Side-chain replacements in a minibinder against SoxY

The target is the thiosulfate oxidation carrier protein SoxY from Rhodospirillales: MRRRDFLKLVSTGAAITVSMIPLAATATPESALKAIERIIGSKAPKDGKIKINMVDIAENGSTVPLTVMVDSPMTPDDHVKALHLFNDGNPLSDVASYHLGPHNGKAQISLRMRLIKTQNVIAVAEMSDGETYIIRRRIKVTIGGCGG

The starting binder is: GSYTFFDKKTKEGYAFNDDEESIKKQAKYAASESLVDKLIKKVEKEGDVEGELMGLIYEEDLSEEDKKVLKEFKELHKKVAEKHKKELEEEQQ

Backbone model:
């Protein structure tokens, strides 16, 4: 019953066509670059300080674990203010921003990310002194993560 | 371990670490051991709640009691950020 009804709905198309129109922005290298530029402004970010611990090849992209670490003592005078994460090949166009401060004992976050295809994972750290740092990791994905 | 709370609406997250040094620092800035105790008990009671994309714990997956604890933690971050901003302004004068 549901499978036959589903196929008929797809073939007639009107309501499903609305859901099939790509209304969500697809992340691209260009859209990720614009998001990064919005955060860092005109000043070029530096390399260093940041590490992304993540597999080089994800056999299944649906929930890929990563840890991002920044070399900082996390003191009132020297700490990470924010850590921004991007990917450049998923359908989401937004950046995720993590607030940190000297009350964090270390500049480290752990999370999971959906990667629908081979793409870059980018981390940008804003430091308490106004400097920004950037790192990029290319992650190969064998089976892309779908929503759901 | 390291934990994040993530708000899907604002796309903002907050870091929390449960090692002894981090707990001491968080308590120092909160000026209240009660908040730190609530966060520790939450982690110990429920453990990690795996988030799909942007963190281990998504706010929409939390009970109403847990959302109150997260709100207090967000206020801690705001207080720390405001204190740091004031200290920078005083050093520049």
């Amino acid at each position: 019953m549901r499978r036959r009804d589903f196929l008929k709905l797809v073939s007639t198309g009107a309501a499903i066509t609305v859901s099939m129109i790509p209304l969500a922005a697809t992340a691209t290298p260009e859209s990720a670059l614009k998001a990064i530029e919005r955060i860092i402004g005109s000043k070029a970010p530096k390399d260093g300080k940041i590490k992304i611990n993540m597999v080089d090849i994800a056999e299944n992209g649906s929930t890929v674990p990563l840890t991002v670490m920044v070399d900082s003592p996390m003191t009132p005078d020297d700490h990470v203010k924010a850590l921004h994460l991007f990917n450049d090949g998923n359908p989401l166009s937004d950046v995720a921003s993590y607030h940190l401060g000297p009350h964090n004992g270390k500049a480290q976050i752990s999370l999971r990310m959906r990667l629908i295809k081979t793409q870059n994972v980018i981390a940008v750290a804003e430091m308490s002194d106004g400097e920004t740092y950037i790192i990029r990791r290319r992650i190969k994905v064998t089976i892309g993560g779908c929503g759901g | 371990g390291s934990y994040t709370f993530f708000d899907k609406k604002t796309k903002e997250g907050y870091a929390f670490n449960d090692d002894e040094e981090s707990i001491k620092k968080q308590a120092k800035y909160a000026a209240s051991e009660s908040l730190v105790d609530k966060l520790i008990k939450k982690v110990e009671k429920e453990g990690d709640v795996e988030g799909e994309l942007m963190g281990l714990i998504y706010e929409e997956d939390l009970s109403e009691e847990d959302k109150k604890v997260l709100k207090e933690f967000k206020e801690l971050h705001k207080k720390v950020a405001e204190k740091h901003k004031k200290e920078l302004e005083e050093e520049q004068q």

All structures and binding outcomes here are computed predictions, not measurements.

The first candidate changes the binder from E to V at position 12, E to L at 50 and E to Q at 87. Its predicted affinity is lower than that of the parent sequence, which stays. Binder E12 hydrogen-bonds to target H99, while the other two contribute little contact. Losing that bond may matter, but the variant cannot be placed reliably.

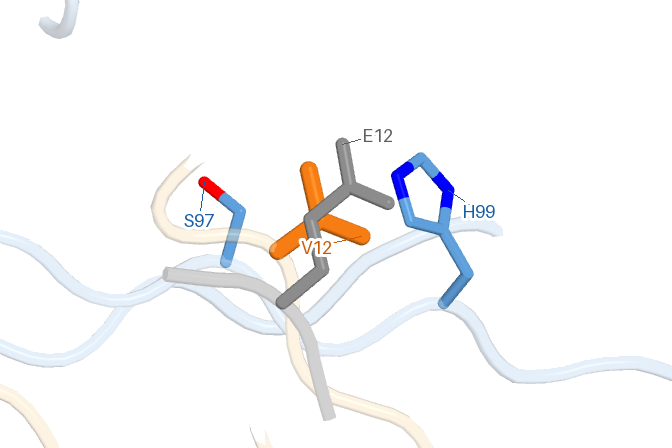
E to V at position 12 near target S97 and H99, with the old side chain gray, the new one orange and target residues blue. The close-ups each come from a single predicted structure, whose polar contacts are dashed; some don't hold up in repeat predictions, and the text doesn't count them.

Replacing K with M at position 25 seems not to matter for predicted binding, and is not kept. The lysine, in helix 1, bonds to the backbone of target M74 and rests against H103. Its charge appears dispensable, although the variant's pose is uncertain.

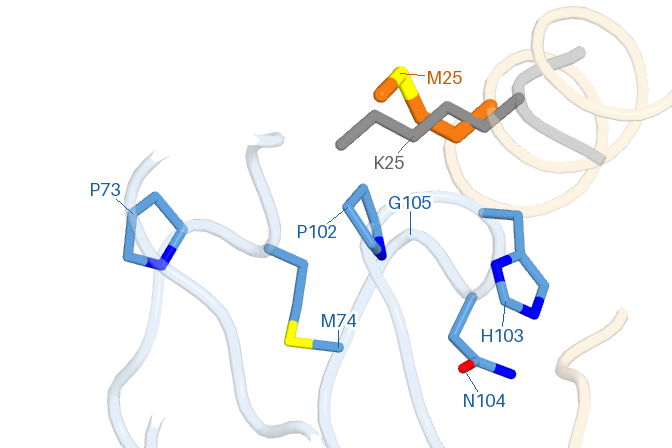
K to M at position 25, with target P73, M74 and H103.

With E to F at position 50, predicted binding decreases. This helix 2 glutamate has no steady contact with SoxY and the variant has no dependable pose, so contacts do not explain the loss.

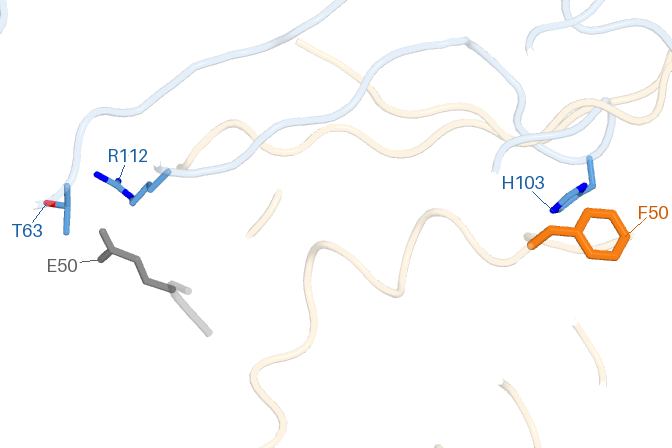
E to F at position 50, overlaid on the parent pose, with target T63, H103 and R112.

Next come E to V at position 52, H to F at 77 and H to F at 84. Modelled affinity is lower. In helix 3, binder H77 packs against target L100 and H103 and bonds to the latter, while binder H84 bonds to the backbone of target P76. Binder E52 only grazes target R112. Phenylalanine cannot make either hydrogen bond, a plausible cost, though the new contacts are unresolved.

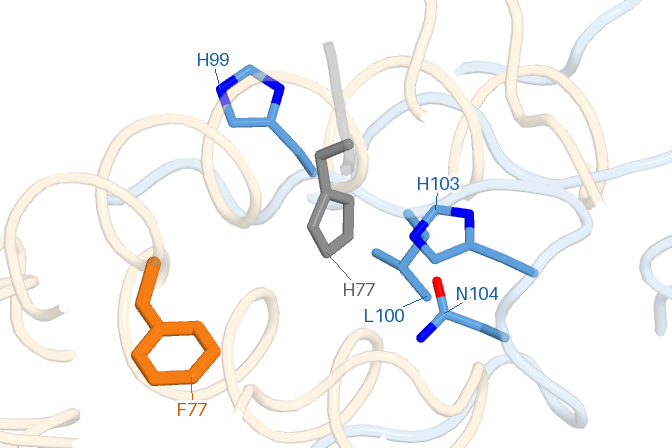
H to F at position 77, overlaid on the parent pose, with target L100 and H103.

G to W at position 13 seems to hurt predicted binding. This strand 2 glycine pairs backbone to backbone with target S97 and H99. No reliable pose emerges, but an indole probably crowds such a close pairing.

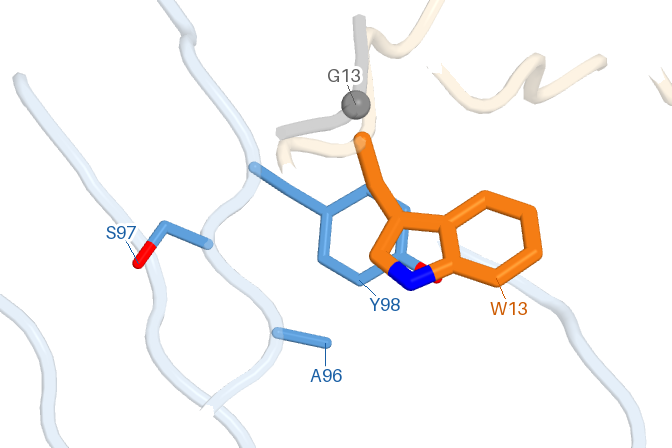
G to W at position 13, overlaid on the parent pose, with target A96, S97 and Y98.

For L to E at position 56, the predicted change in binding is a large increase. The strand 3 leucine only brushes target S110 and L111, whereas glutamate packs against L111 and hydrogen-bonds to target Y98. Its methylenes and carboxylate seem to suit a hydrophobic patch with a tyrosine hydroxyl alongside. Binder Q26 also gains a bond to target N104. This becomes the parent sequence.

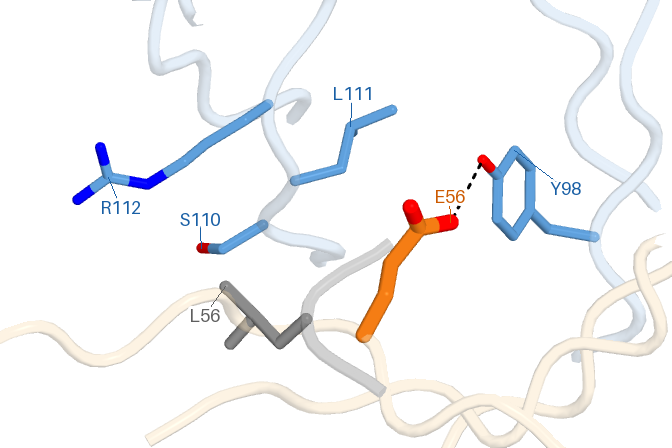
L to E at position 56, with target Y98, S110 and L111.

The next candidate combines Y to D at position 14, A to I at 15 and K to M at 25. Predicted affinity is far lower, with no settled pose. Binder Y14 lies against target H99, and binder A15 pairs with the H99 backbone while touching target L100. Since the methionine was neutral earlier, suspicion falls on the lost ring or the added branching in strand 2.

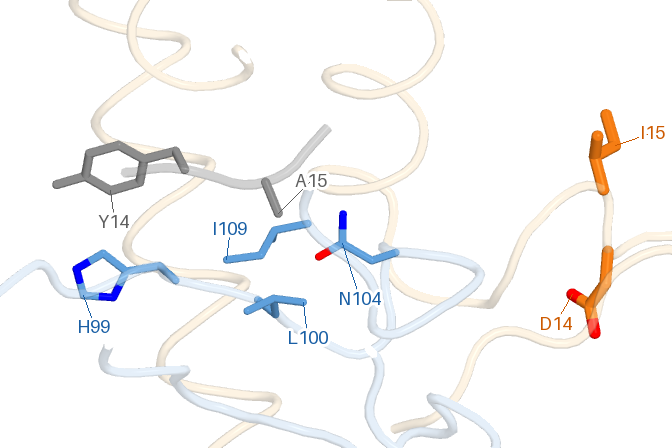
A to I at position 15 and Y to D at 14, overlaid on the parent pose, with target H99 and L100.

Together, A to Y at position 15, F to L at 16 and E to D at 52 seem to hurt predicted binding badly. Binder F16 and E52 make little or no contact, so extra bulk at 15, against target L100, is again a suspect. There is no trustworthy pose to confirm it.

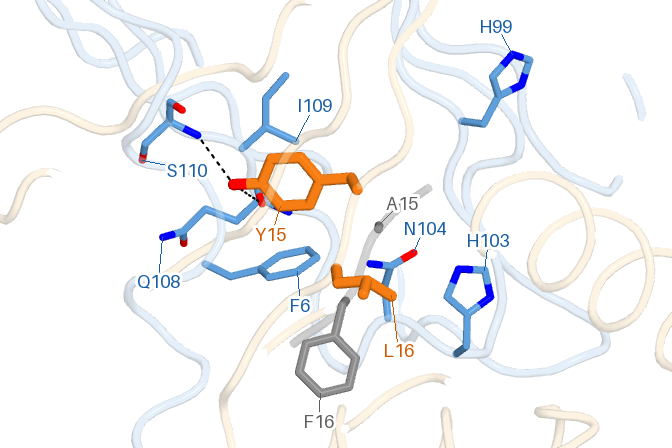
A to Y at position 15 and F to L at 16, with target H99, N104 and I109.

V to F at position 80, in helix 3, gives a decrease in computed binding. Both side chains sit against target P102 and H103, and binder E91 is no longer near the like charge of target D77. The contacts leave this loss unexplained.

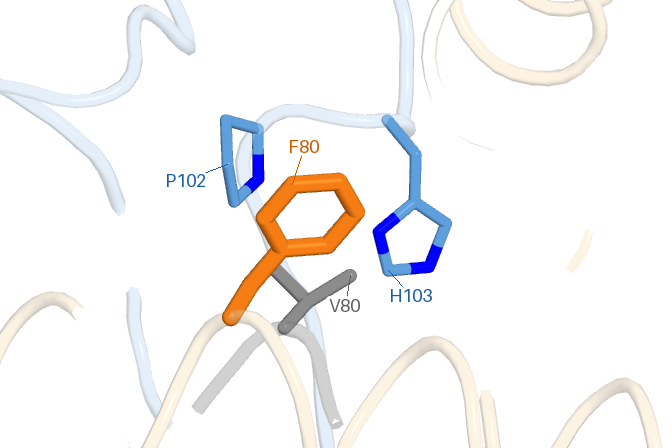
V to F at position 80, with target P102 and H103.

With Y to W at position 3, Q to L at 26 and M to E at 54, predicted affinity is higher. The loop methionine only skims target S110, whereas glutamate packs against it and adds a hydrogen bond, as suits a serine. Binder L26 still leans on target H103 but gives up the bonds to H103 and N104, and position 3 makes no steady contact either way. Elsewhere, binder D19 gains a salt bridge to target K106, and binder K25 reaches target P73 and G105, while binder N17, S22 and L76 lose contacts. No single replacement can take the credit, and all three enter the parent sequence.

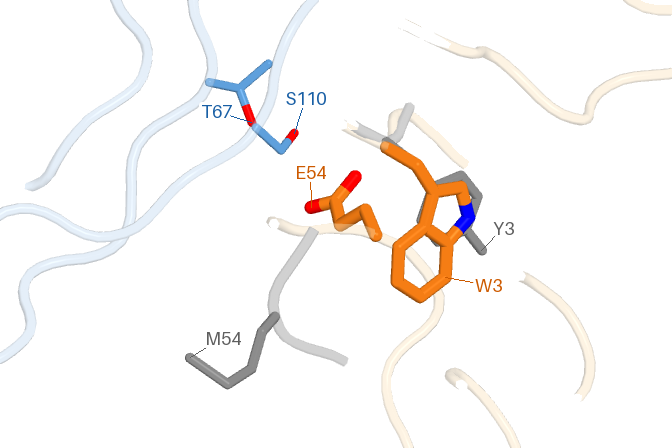
M to E at position 54 and Y to W at 3, the old binder overlaid on the new pose, with target T67 and S110.

In strand 2, E to D at position 12, Y to W at 14 and F to Y at 16 seem to weaken predicted binding. Position 12 still bonds to target H99, 14 still packs against it, and 16 still grazes target N104, so the contacts offer no reason.

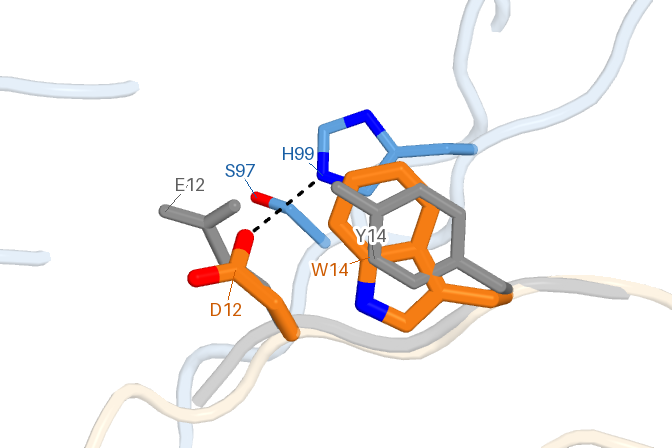
E to D at position 12 and Y to W at 14, with target S97 and H99.

For K to Y at position 11, L to I at 26 and L to Q at 76, the prediction is a large decrease in binding. Binder Y11 keeps the backbone pairing with target S97 but loses the lysine's packing and hydrogen bond at target S93, perhaps the main cost. Binder I26 stays on target H103 and adds a backbone bond, while position 76 loses only a glancing contact.

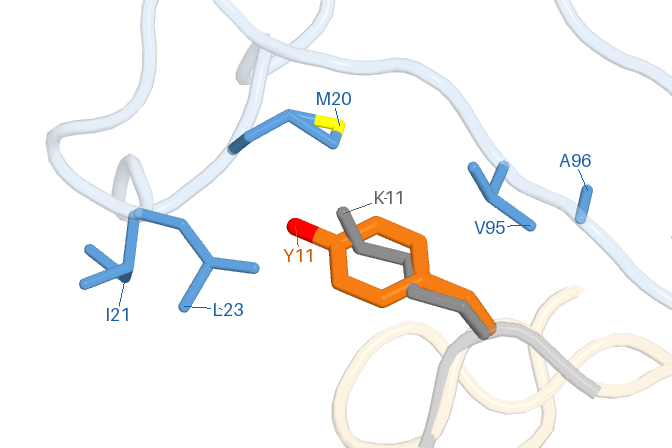
K to Y at position 11, the old binder overlaid on the new pose, with target M20, I21, V95 and A96.

Another candidate carries T to A at position 4, F to Y at 73 and H to F at 84. Its modelled affinity is about the same, and the parent sequence stays. Alanine keeps target Y98 but loses I109, and the new tyrosine bonds to target N104. Position 84 trades target H79 and S128 for the nonpolar rings of P76 and P102. Gains and losses may cancel.

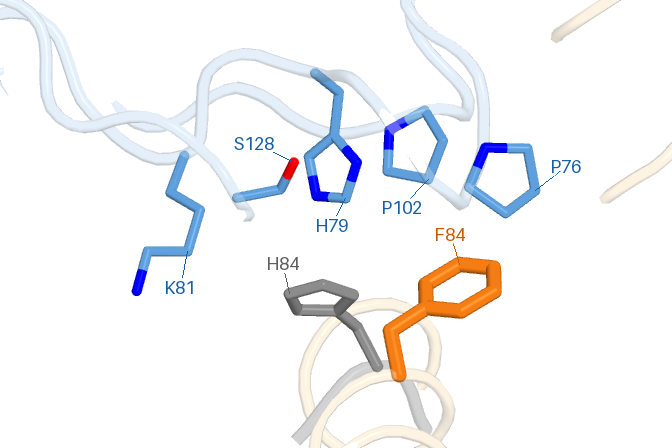
H to F at position 84, with target P76, H79, P102 and S128.

F to W at position 6, N to Y at 17 and E to N at 54 appear to damage predicted binding severely. Positions 6 and 17 keep their contacts, but the shorter, neutral N54 loses the bond to target S110, and binder S2 lets go of target Q108 and I109. Either loss could contribute, and binder Y17, now lying on Q108, may be displacing that serine.

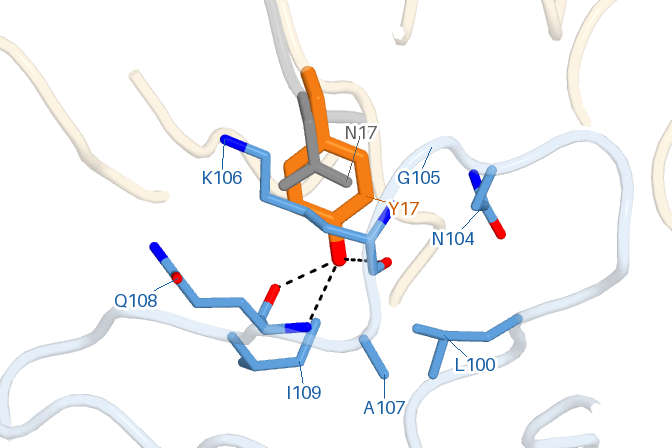
N to Y at position 17, with target K106, Q108 and I109.

With S to V at position 22, G to S at 55 and H to Y at 77, computed binding drops sharply and the pose is undetermined. The first two positions are peripheral, whereas binder H77 nestles against target H99, L100 and H103, where a larger ring may not fit.

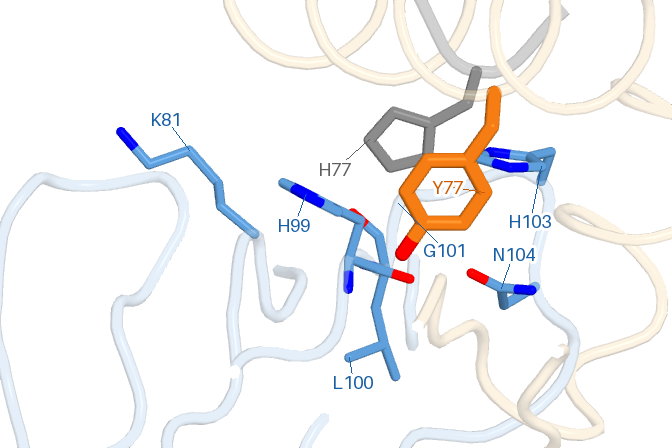
H to Y at position 77, overlaid on the parent pose, with target H99, L100 and H103.

Combining K to Y at position 11, Y to L at 14 and H to L at 77 gives far lower predicted affinity. The original side chains engage target S93 and the patch around H99 and H103. Disturbing them together is probably too much, but without a credible pose the blame cannot be divided.

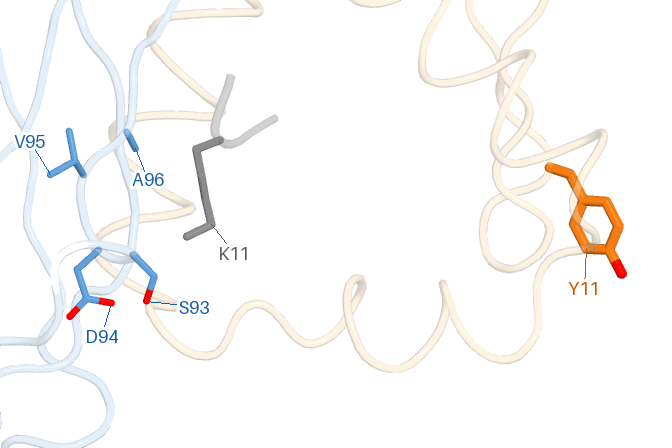
K to Y at position 11, overlaid on the parent pose, with target S93, D94 and V95.

G to E at position 51 seems to make no difference to predicted binding, and is not kept. Neither residue in this loop makes steady contact with SoxY.

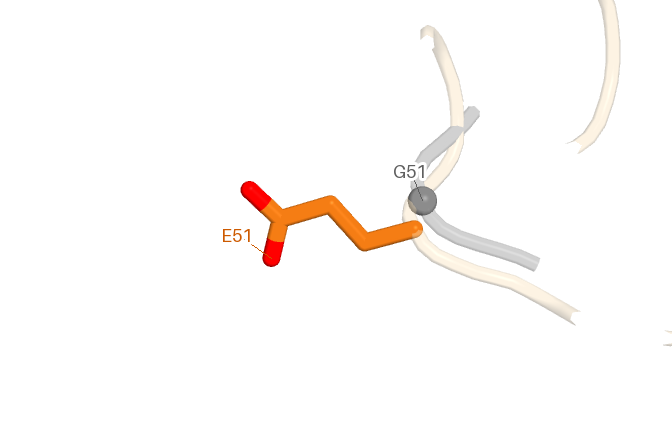
G to E at position 51, with no target residue near enough to draw.

The best design, predicted to bind far better than the start, carries Y to W at position 3, Q to L at 26, M to E at 54 and L to E at 56: GSWTFFDKKTKEGYAFNDDEESIKKLAKYAASESLVDKLIKKVEKEGDVEGELEGEIYEEDLSEEDKKVLKEFKELHKKVAEKHKKELEEEQQ

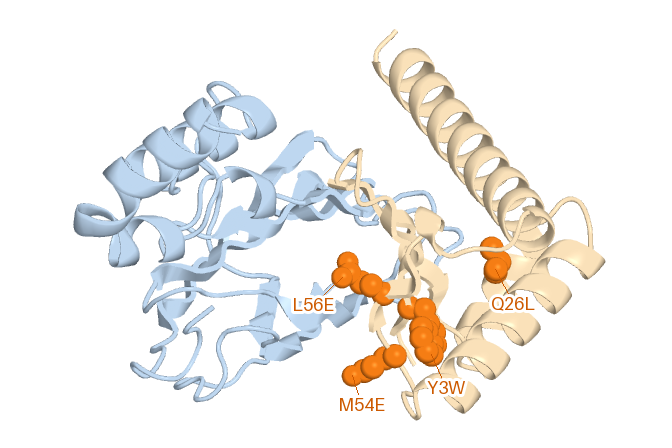
The final complex, with the target pale blue, the binder pale orange and the replaced side chains as orange spheres.

The predictions favor a binder whose strand 2 pairs with the backbone of target S97 and H99, with small residues at 13 and 15, and probably lysine at 11, glutamate at 12 and tyrosine at 14. The clearest gain is glutamate at binder position 56, reaching target Y98 and L111. Glutamate at 54, facing target S110, also looks favorable, though it is never tested alone. Around target P102 and H103, the favored design packs binder L26, Y29, H77 and V80. The predictions argue against bulk at 13 or 80 and, on the evidence of combined replacements only, against enlarging 15 or giving up the histidine at 77.